Side-chain edits in an antibody Fv against an IDEAL domain-containing protein

The target was an IDEAL domain-containing protein from Planococcaceae.

Target sequence: MESNYSYAEFLKVVGKNSSTRHAEKLLNEIYLDLFLKHIHREQIKERLLTLIDISLDGRDEQSFRLYAEKLAKADEKD

Starting Fv, numbered sequentially along each chain: VH: QVQLVQSGAEVKKPGASVKVSCKASGYTSTSPSMNWVRQAPGQGLEWMGEINLNNGDTYYDEKFQGRVTMTRDTSISTAYMELSRLRSDDTAVYYCARGTLESIRSFAYWGQGTTVTVSS VL: DIQMTQSPSFLSASVGDRVTITCRASQSIYYLLAWYQQKPEKAPKRLIYKASTLASGVPSRFSGSGSGTEFTLTISSLQPEDFATYYCQQAFRLPLTFGQGTKLEIK

Predicted starting complex, target first:
């Protein structure tokens, strides 16, 4: 199966000259941004689930409905 | 102790409408929403929609949109479900159902069911 | 809409058996799942809510587990009064949806 080692070897081959190094740097920046956005979205979902727990424990139906809808919409963006 | 008591069985012809009532009594910590669930003979449970008994807000399953109307009369603690333009495949037992404040959208309380038969 | 699929659709078992019924959601419903028991000519009775919380008055031989997309109802030692149809239901997103049911019959 493909691995980080295979990707790293690809980057070494592509990075032979300055225009290739620029493309490699841009690709790494795009990948990091996508990864951080993914982590941020998962943290938002975790917070929404905690708020759902709190609303059920607190018998707060309006809050439950609000947070469940927001969580469902967050899941759609995946 | 919460009880949900529904109106009696109905026999209707295709194209007619039926209005089923559900009276709540013995109030405790219940969700303000009343749900309607039906079950055709030998079939599973099918959620139809809900009405918020406090403000009258409704949400209907798309399958019933345009044919179902849910209403309530808070003075007598009664919810209603009306289904129009009846077809033979609307033959089913119709239940009202209600959750508790800590278990919203899962139904602790069920009416006894109302059998609606649609036959030509 | 969130599709709920139960497995098996039909189950034959003997008194005293351990019985397991599985419910799968087409997308994550987190822990917002309920289990119901229904006997012929009667309204459903809630057994489990929030995936694993036993409803008041339900015997402790019933238990629920799972989260996300996979859920299990277990009856640890089957009793004669447990022969019924069982439904799962997701409580996360409107429209609310039920599994197709699992009919549990005496062997």
């Amino acid at each position: 199966m493909e691995s980080n080692y295979s990707y790293a070897e690809f980057l070494k081959v592509v990075g032979k000259n300055s225009s290739t190094r620029h493309a490699e740097k841009l690709l790494n920046e795009i990948y990091l941004d996508l990864f951080l956005k993914h982590i941020h979205r998962e943290q938002i979902k975790e917070r929404l689930l905690t708020l759902i727990d709190i609303s059920l424990d607190g018998r707060d139906e309006q809050s439950f409905r609000l947070y469940a809808e927001k969580l469902a919409k967050a899941d759609e963006k995946d | 102790q919460v009880q949900l008591v529904q109106s009696g069985a109905e026999v209707k012809k295709p194209g007619a409408s039926v209005k089923v009532s559900c009276k709540a009594s013995g109030y405790t910590s219940t969700s303000p929403s009343m749900n309607w669930v039906r079950q055709a003979p030998g079939q599973g449970l099918e959620w139809m929609g809900e009405i918020n008994l406090n403000n009258g807000d409704t949400y209907y399953d798309e399958k019933f949109q345009g044919r179902v109307t849910m209403t309530r009369d808070t003075s007598i603690s009664t919810a209603y479900m009306e289904l129009s333009r009846l077809r033979s495949d609307d033959t089913a037992v119709y239940y009202c159902a209600r959750g508790t404040l800590e278990s919203i959208r899962s139904f602790a309380y069920w009416g006894q069911g109302t059998t609606v038969t649609v036959s030509s | 809409d969130i599709q709920m699929t139960q497995s098996p659709s039909f189950l034959s078992a003997s008194v005293g058996d351990r019985v397991t019924i599985t419910c799968r959601a087409s997308q994550s419903i987190y822990y917002l799942l309920a289990w119901y028991q229904q006997k012929p000519e009667k309204a459903p009775k809630r057994l489990i809510y929030k995936a694993s919380t036993l409803a008041s008055g339900v015997p402790s031989r019933f238990s629920g587990s799972g989260s996300g997309t996979e859920f299990t109802l277990t009856i640890s030692s089957l009793q004669p009064e447990d022969f019924a149809t069982y439904y799962c239901q997701q409580a996360f997103r409107l429209p609310l949806t039920f599994g197709q049911g699992t009919k549990l019959e005496i062997k």

No experiment stands behind these structures or binding outcomes; all are computed predictions.

In trial 1, light-chain Y30R/Y31W made the predicted interaction far weaker than that of the starting design, the first incumbent. Both CDR-L1 tyrosines had rested against target Leu49, with Tyr30 hydrogen-bonding to target Asp75 and Tyr31 to target Asp53. Tyrosine probably suited this mixed nonpolar and acidic surface, but the variant could not be placed reliably and was discarded.

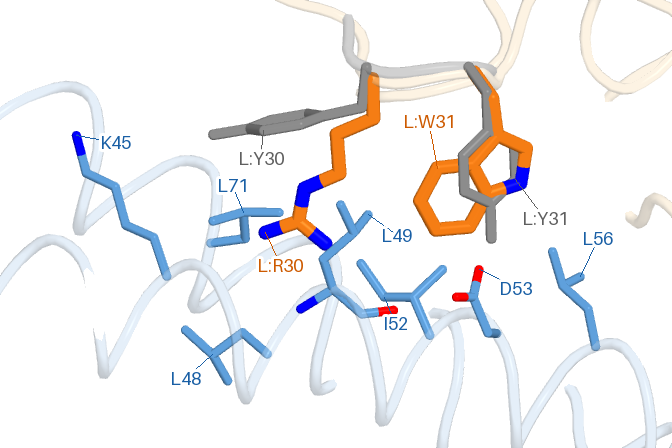
Light-chain Y30R/Y31W on the earlier pose, with old side chains gray, new ones orange and target residues, including Leu49, Asp53 and Leu71, blue. Here and below, any dashes link polar atoms that lie close in one sampled model; only those that persist from model to model count as bonds in the text.

In trial 2, light-chain R93G weakened the modelled complex greatly. Arg93, in CDR-L3, had touched target Ala72 and formed a salt bridge with target Glu76. Glycine offers neither reach nor charge, which may explain why no dependable pose emerged.

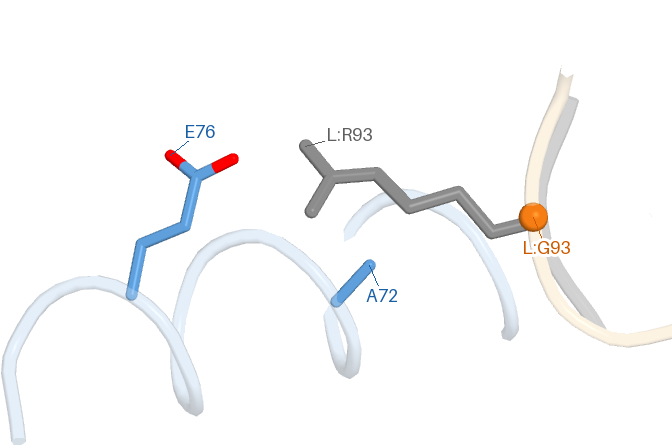
Light-chain R93G on the earlier pose, beside target Ala72 and Glu76.

Trial 3, heavy-chain S31T/S33F, gave a much poorer predicted binder. In CDR-H1, Ser31 had hydrogen-bonded to target Glu61, and Ser33 to target Arg65. Phenylalanine cannot supply the latter bond, but with the pose uncertain and the edits paired, neither could be singled out.

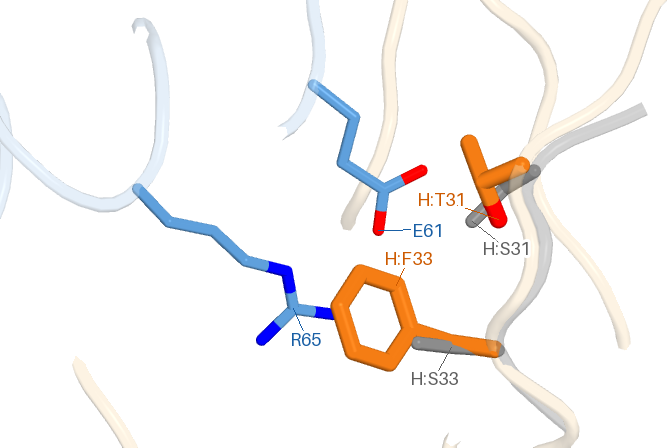
Heavy-chain S31T/S33F on the earlier pose, beside target Glu61 and Arg65.

Carrying heavy-chain L101I, the modelled complex of trial 4 appeared less stable than the incumbent. Leu101, in CDR-H3, had lain against Arg59 in a target loop. Isoleucine branches nearer the backbone and may have fitted less well, although its placement was uncertain.

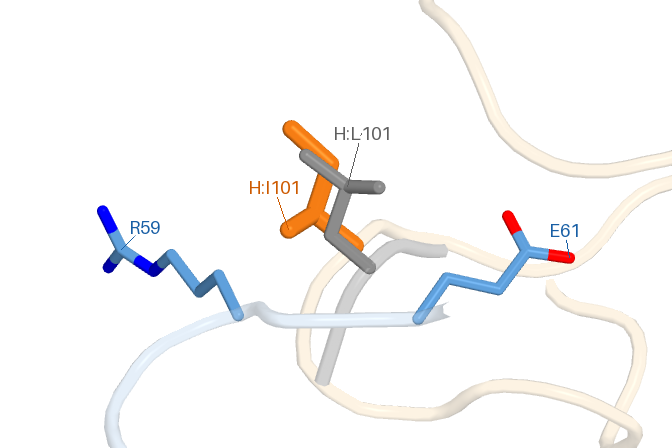
Heavy-chain L101I beside target Arg59 and Glu61.

In trial 5, heavy-chain S33Y with light-chain F92I made the predicted interaction stronger, and this variant became the incumbent. Tyr33 exchanged serine's hydrogen bond for packing against target Glu61 and Arg65. In CDR-L3, Phe92 had covered target Ala68, Leu71 and Ala72, whereas Ile92 kept only Leu71. Heavy-chain Arg105 also gained packing against target Arg65. Broader contact around that arginine may have outweighed the losses, but neither edit was tested alone.

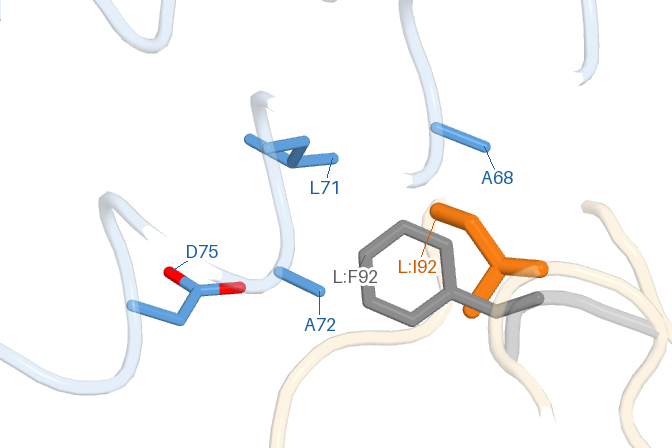
Light-chain F92I beside target Ala68, Leu71, Ala72 and Asp75.

With heavy-chain L101D/R105W in trial 6, the computed complex weakened sharply. In CDR-H3, Leu101 had contacted target Arg59, and Arg105 target Phe64 and Arg65. Aspartate might have paired with Arg59, and tryptophan removed a like charge near Arg65, yet no credible pose resulted. Charge matching was evidently insufficient.

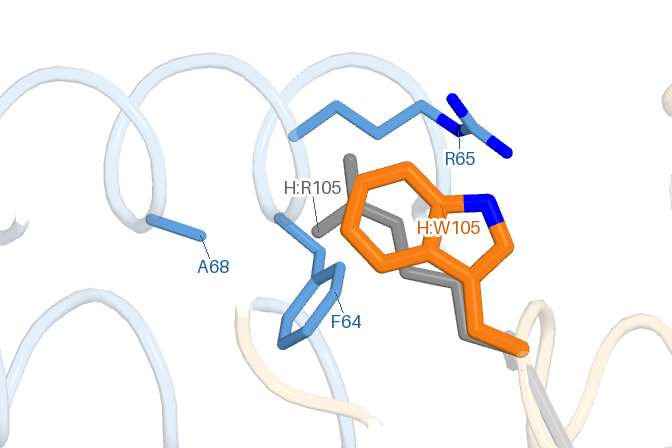
Heavy-chain R105W on the earlier pose, beside target Phe64, Arg65 and Ala68.

In trial 7, heavy-chain S29G with light-chain I92N made the Fv a far poorer predicted binder. Ser29, in CDR-H1, had only grazed target Arg59, while Ile92 had met target Leu71. A polar amide would suit that leucine poorly, and glycine could loosen its loop, but the model was too uncertain to distinguish these explanations.

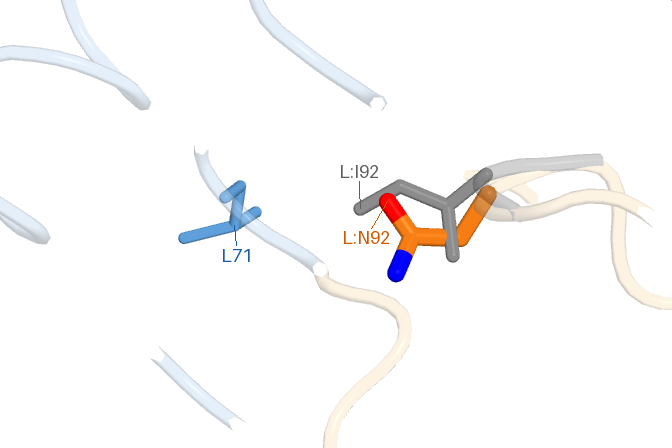
Light-chain I92N on the earlier pose, beside target Leu71.

Carrying heavy-chain R105F, the modelled complex of trial 8 appeared far less stable. Arg105 had leaned on target Phe64 and Arg65 despite sharing the latter's charge. A neutral ring looked chemically reasonable there, but it yielded no trustworthy pose, and the old contacts did not explain the loss.

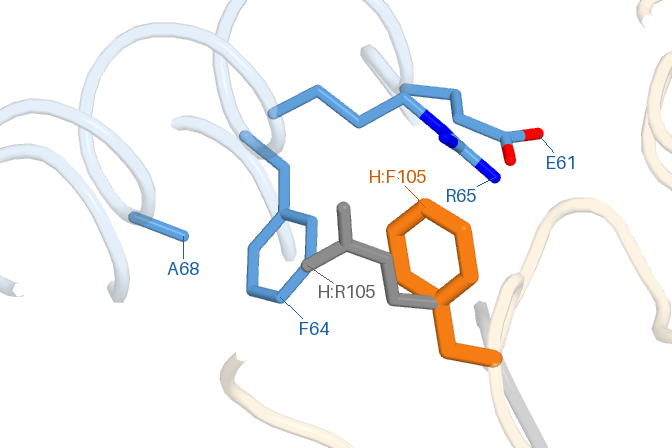
Heavy-chain R105F on the earlier pose, beside target Glu61, Phe64 and Arg65.

In trial 9, heavy-chain P32V with light-chain Y30N made the predicted interaction much weaker. Pro32, in CDR-H1, had scarcely reached target Glu61, whereas the incumbent's Tyr30 lay against target Leu49 and hydrogen-bonded to target Asp53. Asparagine may have been too short to do both, although the new contacts were unresolved.

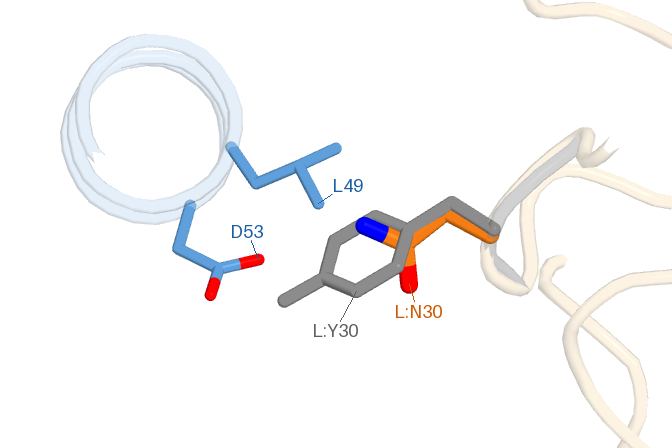
Light-chain Y30N on the earlier pose, beside target Leu49 and Asp53.

Owing to heavy-chain S29T and light-chain R93K, the computed complex of trial 10 weakened greatly and lacked a reliable pose. Ser29 had brushed target Arg59, and Arg93 had rested on target Ala72. These modest contacts did not account for so large a response to conservative edits.

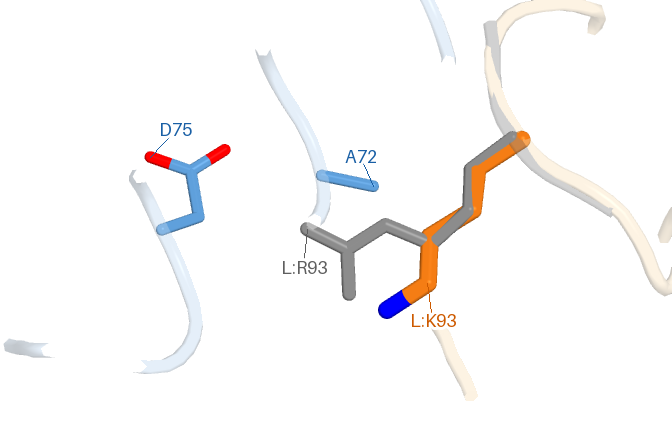
Light-chain R93K on the earlier pose, beside target Ala72 and Asp75.

Trial 11, heavy-chain Y33N with light-chain Y31E, gave a far poorer predicted binder. Tyr33 had covered target Glu61 and Arg65, while Tyr31 had touched target Leu56 and hydrogen-bonded to target Asp53. The pose was undetermined, but losing both rings and bringing a carboxylate toward Asp53 were plausible costs.

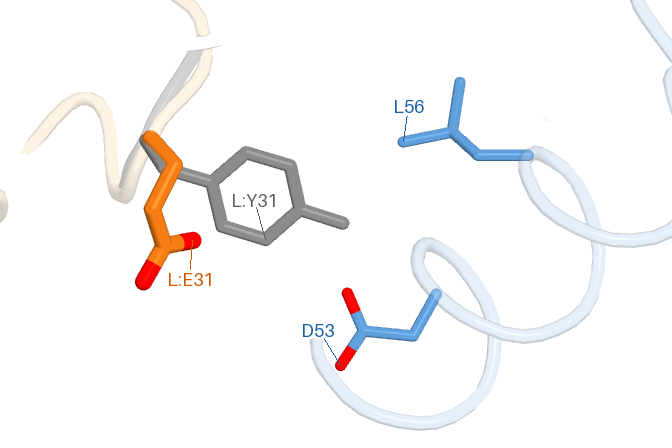
Light-chain Y31E on the earlier pose, beside target Asp53 and Leu56.

Carrying heavy-chain P32S/I104F, the modelled complex of trial 12 appeared more stable and replaced the trial 5 design as incumbent. Ser32 made a backbone hydrogen bond to target Glu61, which proline had hardly touched. In CDR-H3, Ile104 had contacted target Glu61 and Phe64; Phe104 retained these and extended to target Leu56, Arg59 and Asp60. The larger ring apparently filled the junction of loop and helices, though either edit could have driven the gain.

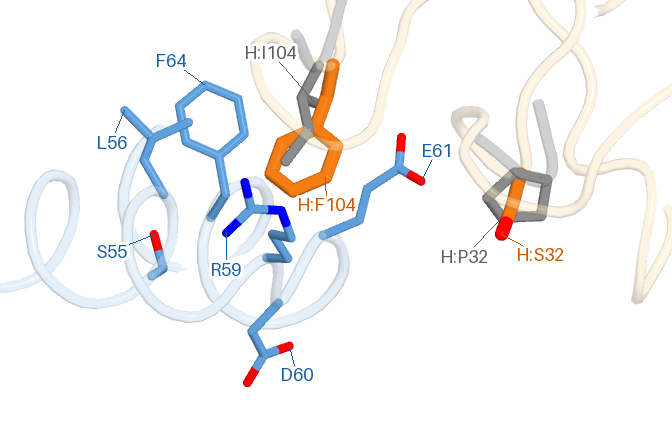
Heavy-chain P32S/I104F beside target Leu56, Arg59, Asp60, Glu61 and Phe64.

In trial 13, heavy-chain Y33S/E102N made the predicted interaction far weaker. Tyr33 had packed against target Glu61 and Arg65, and Glu102, in CDR-H3, had formed a salt bridge with target Arg59. In a shifted pose, Ser33 merely skimmed target Asp57, and Asn102 made a backbone hydrogen bond to target Asp53. The ring, the charge or both had probably helped position the Fv.

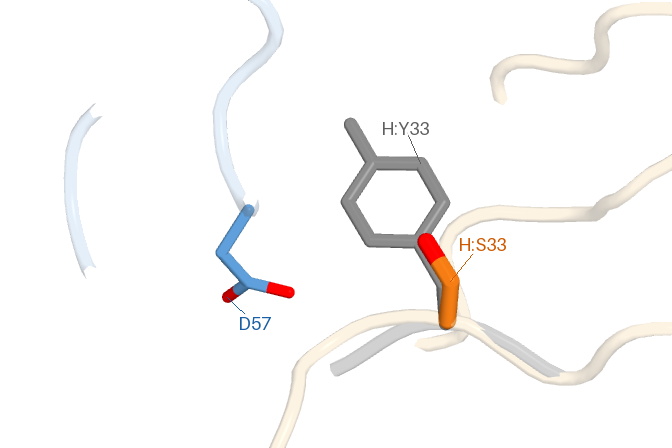
Heavy-chain Y33S beside target Asp57, with the old binder laid onto the new pose.

With heavy-chain L101R and light-chain L32F in trial 14, the computed complex weakened greatly and adopted a different pose. Whereas Leu101 had contacted target Arg59, Arg101 formed salt bridges with target Glu46 and Asp53. In CDR-L1, Leu32 had met target Phe64, but Phe32 met target Ala68. The new salt bridges apparently could not compensate for the lost arrangement.

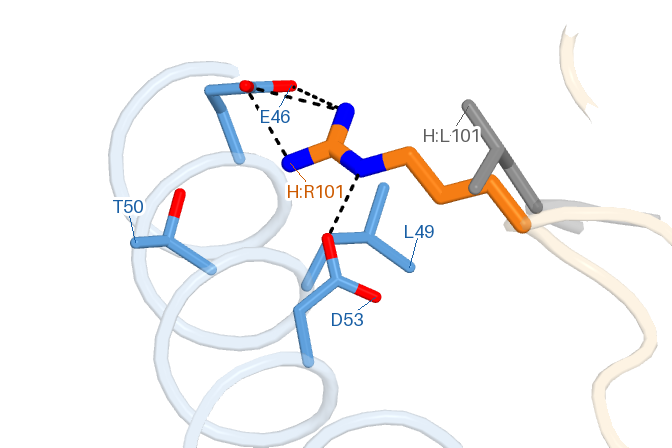
Heavy-chain L101R beside target Glu46, Leu49, Thr50 and Asp53, with the old binder laid onto the new pose.

In trial 15, heavy-chain R105F made the Fv a better predicted binder and the new incumbent. Phe105 preserved the packing against target Phe64 and Arg65 without arginine's like charge. Heavy-chain Tyr33 gained a hydrogen bond to target Gln62, and light-chain Gln27 one to the backbone of target Ala72. Meanwhile, heavy-chain Glu102 lost its salt bridge, and light-chain Tyr30 traded target Asp53 for Leu71. Because the same edit had fared badly in trial 8, relief of repulsion could not be the whole explanation. The benefit seemed to depend on heavy-chain P32S/I104F, the only intervening change.

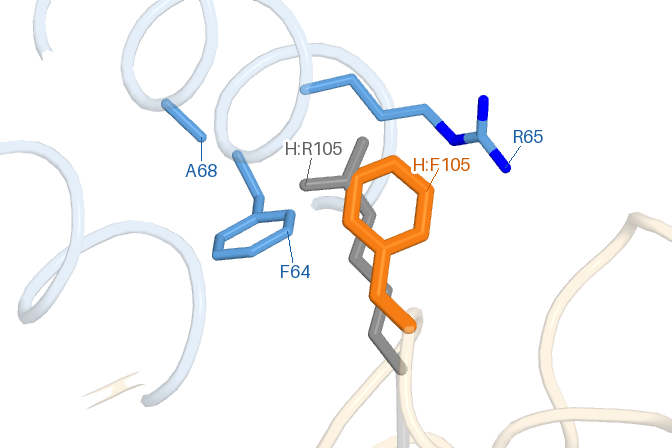
Heavy-chain R105F beside target Phe64, Arg65 and Ala68.

Carrying heavy-chain F104N and light-chain L32I, the modelled complex of trial 16 appeared far less stable. The pose shifted, and Asn104 hydrogen-bonded to target Glu61 and Arg65 but retained only target Phe64 from the ring's broad packing. Ile32 lost leucine's contact with Phe64 and just grazed target Leu56. Polar bonds seemed a poor substitute for this nonpolar coverage.

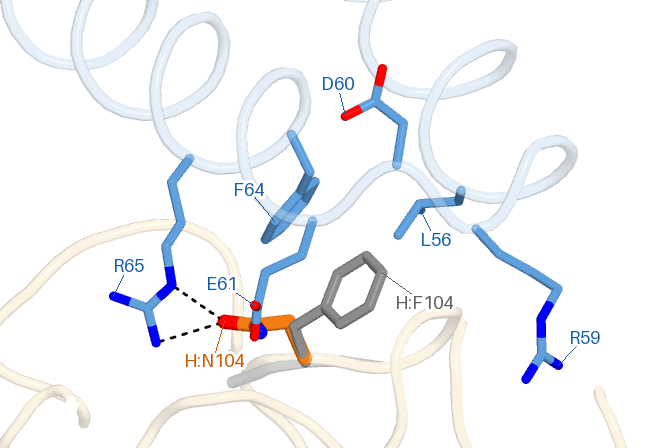
Heavy-chain F104N beside target Leu56, Glu61, Phe64 and Arg65.

In trial 17, heavy-chain F105W made the predicted interaction weaker. Trp105 kept target Phe64 and Arg65 and added target Ala68, but the surrounding contact changes of trial 15 were reversed, including the hydrogen bonds to target Gln62 and Ala72. The bulkier ring may have gained local contact at the expense of the wider fit.

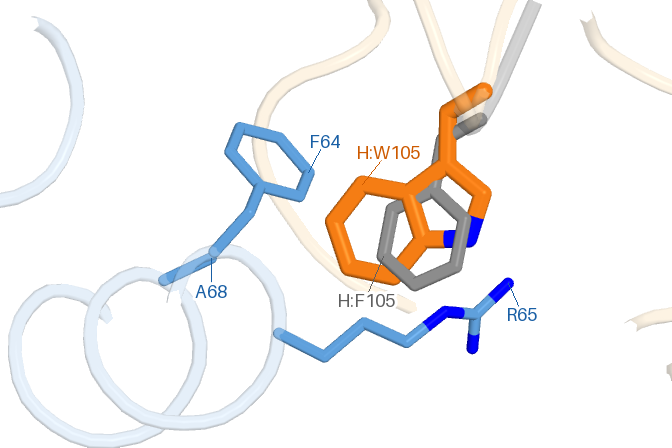
Heavy-chain F105W beside target Phe64, Arg65 and Ala68.

The best design was therefore that of trial 15, predicted to bind far better than the start. It carried heavy-chain P32S/S33Y/I104F/R105F and light-chain F92I.

Final Fv: VH: QVQLVQSGAEVKKPGASVKVSCKASGYTSTSSYMNWVRQAPGQGLEWMGEINLNNGDTYYDEKFQGRVTMTRDTSISTAYMELSRLRSDDTAVYYCARGTLESFFSFAYWGQGTTVTVSS VL: DIQMTQSPSFLSASVGDRVTITCRASQSIYYLLAWYQQKPEKAPKRLIYKASTLASGVPSRFSGSGSGTEFTLTISSLQPEDFATYYCQQAIRLPLTFGQGTKLEIK

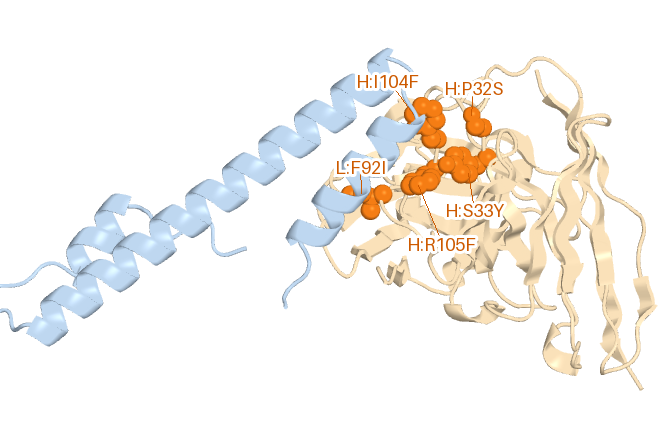
The final complex, with the target pale blue, the binder pale orange and side chains differing from the start as orange spheres.

The predictions favored an aromatic center over target Glu61, Phe64 and Arg65, comprising heavy-chain Tyr33, Phe104 and Phe105, the last only once heavy-chain Ser32 and Phe104 were present. Around it, heavy-chain Ser31 and Ser32 hydrogen-bonded to target Glu61, Glu50 paired with target Arg65, and Leu101 rested against target Arg59. On the light chain, the favored design had Tyr30 and Tyr31 for the target's mixed leucine and aspartate surface, Leu32 for target Phe64, nonpolar Ile92 for target Ala68 and Ala72, and Arg93 for target Glu69 and Glu76.

The predictions disfavored isoleucine at heavy-chain 101, tryptophan at heavy-chain 105 and glycine at light-chain 93. On the less direct evidence of paired edits, they also argued against a charge at heavy-chain 101 and against replacing the interface rings with smaller polar side chains.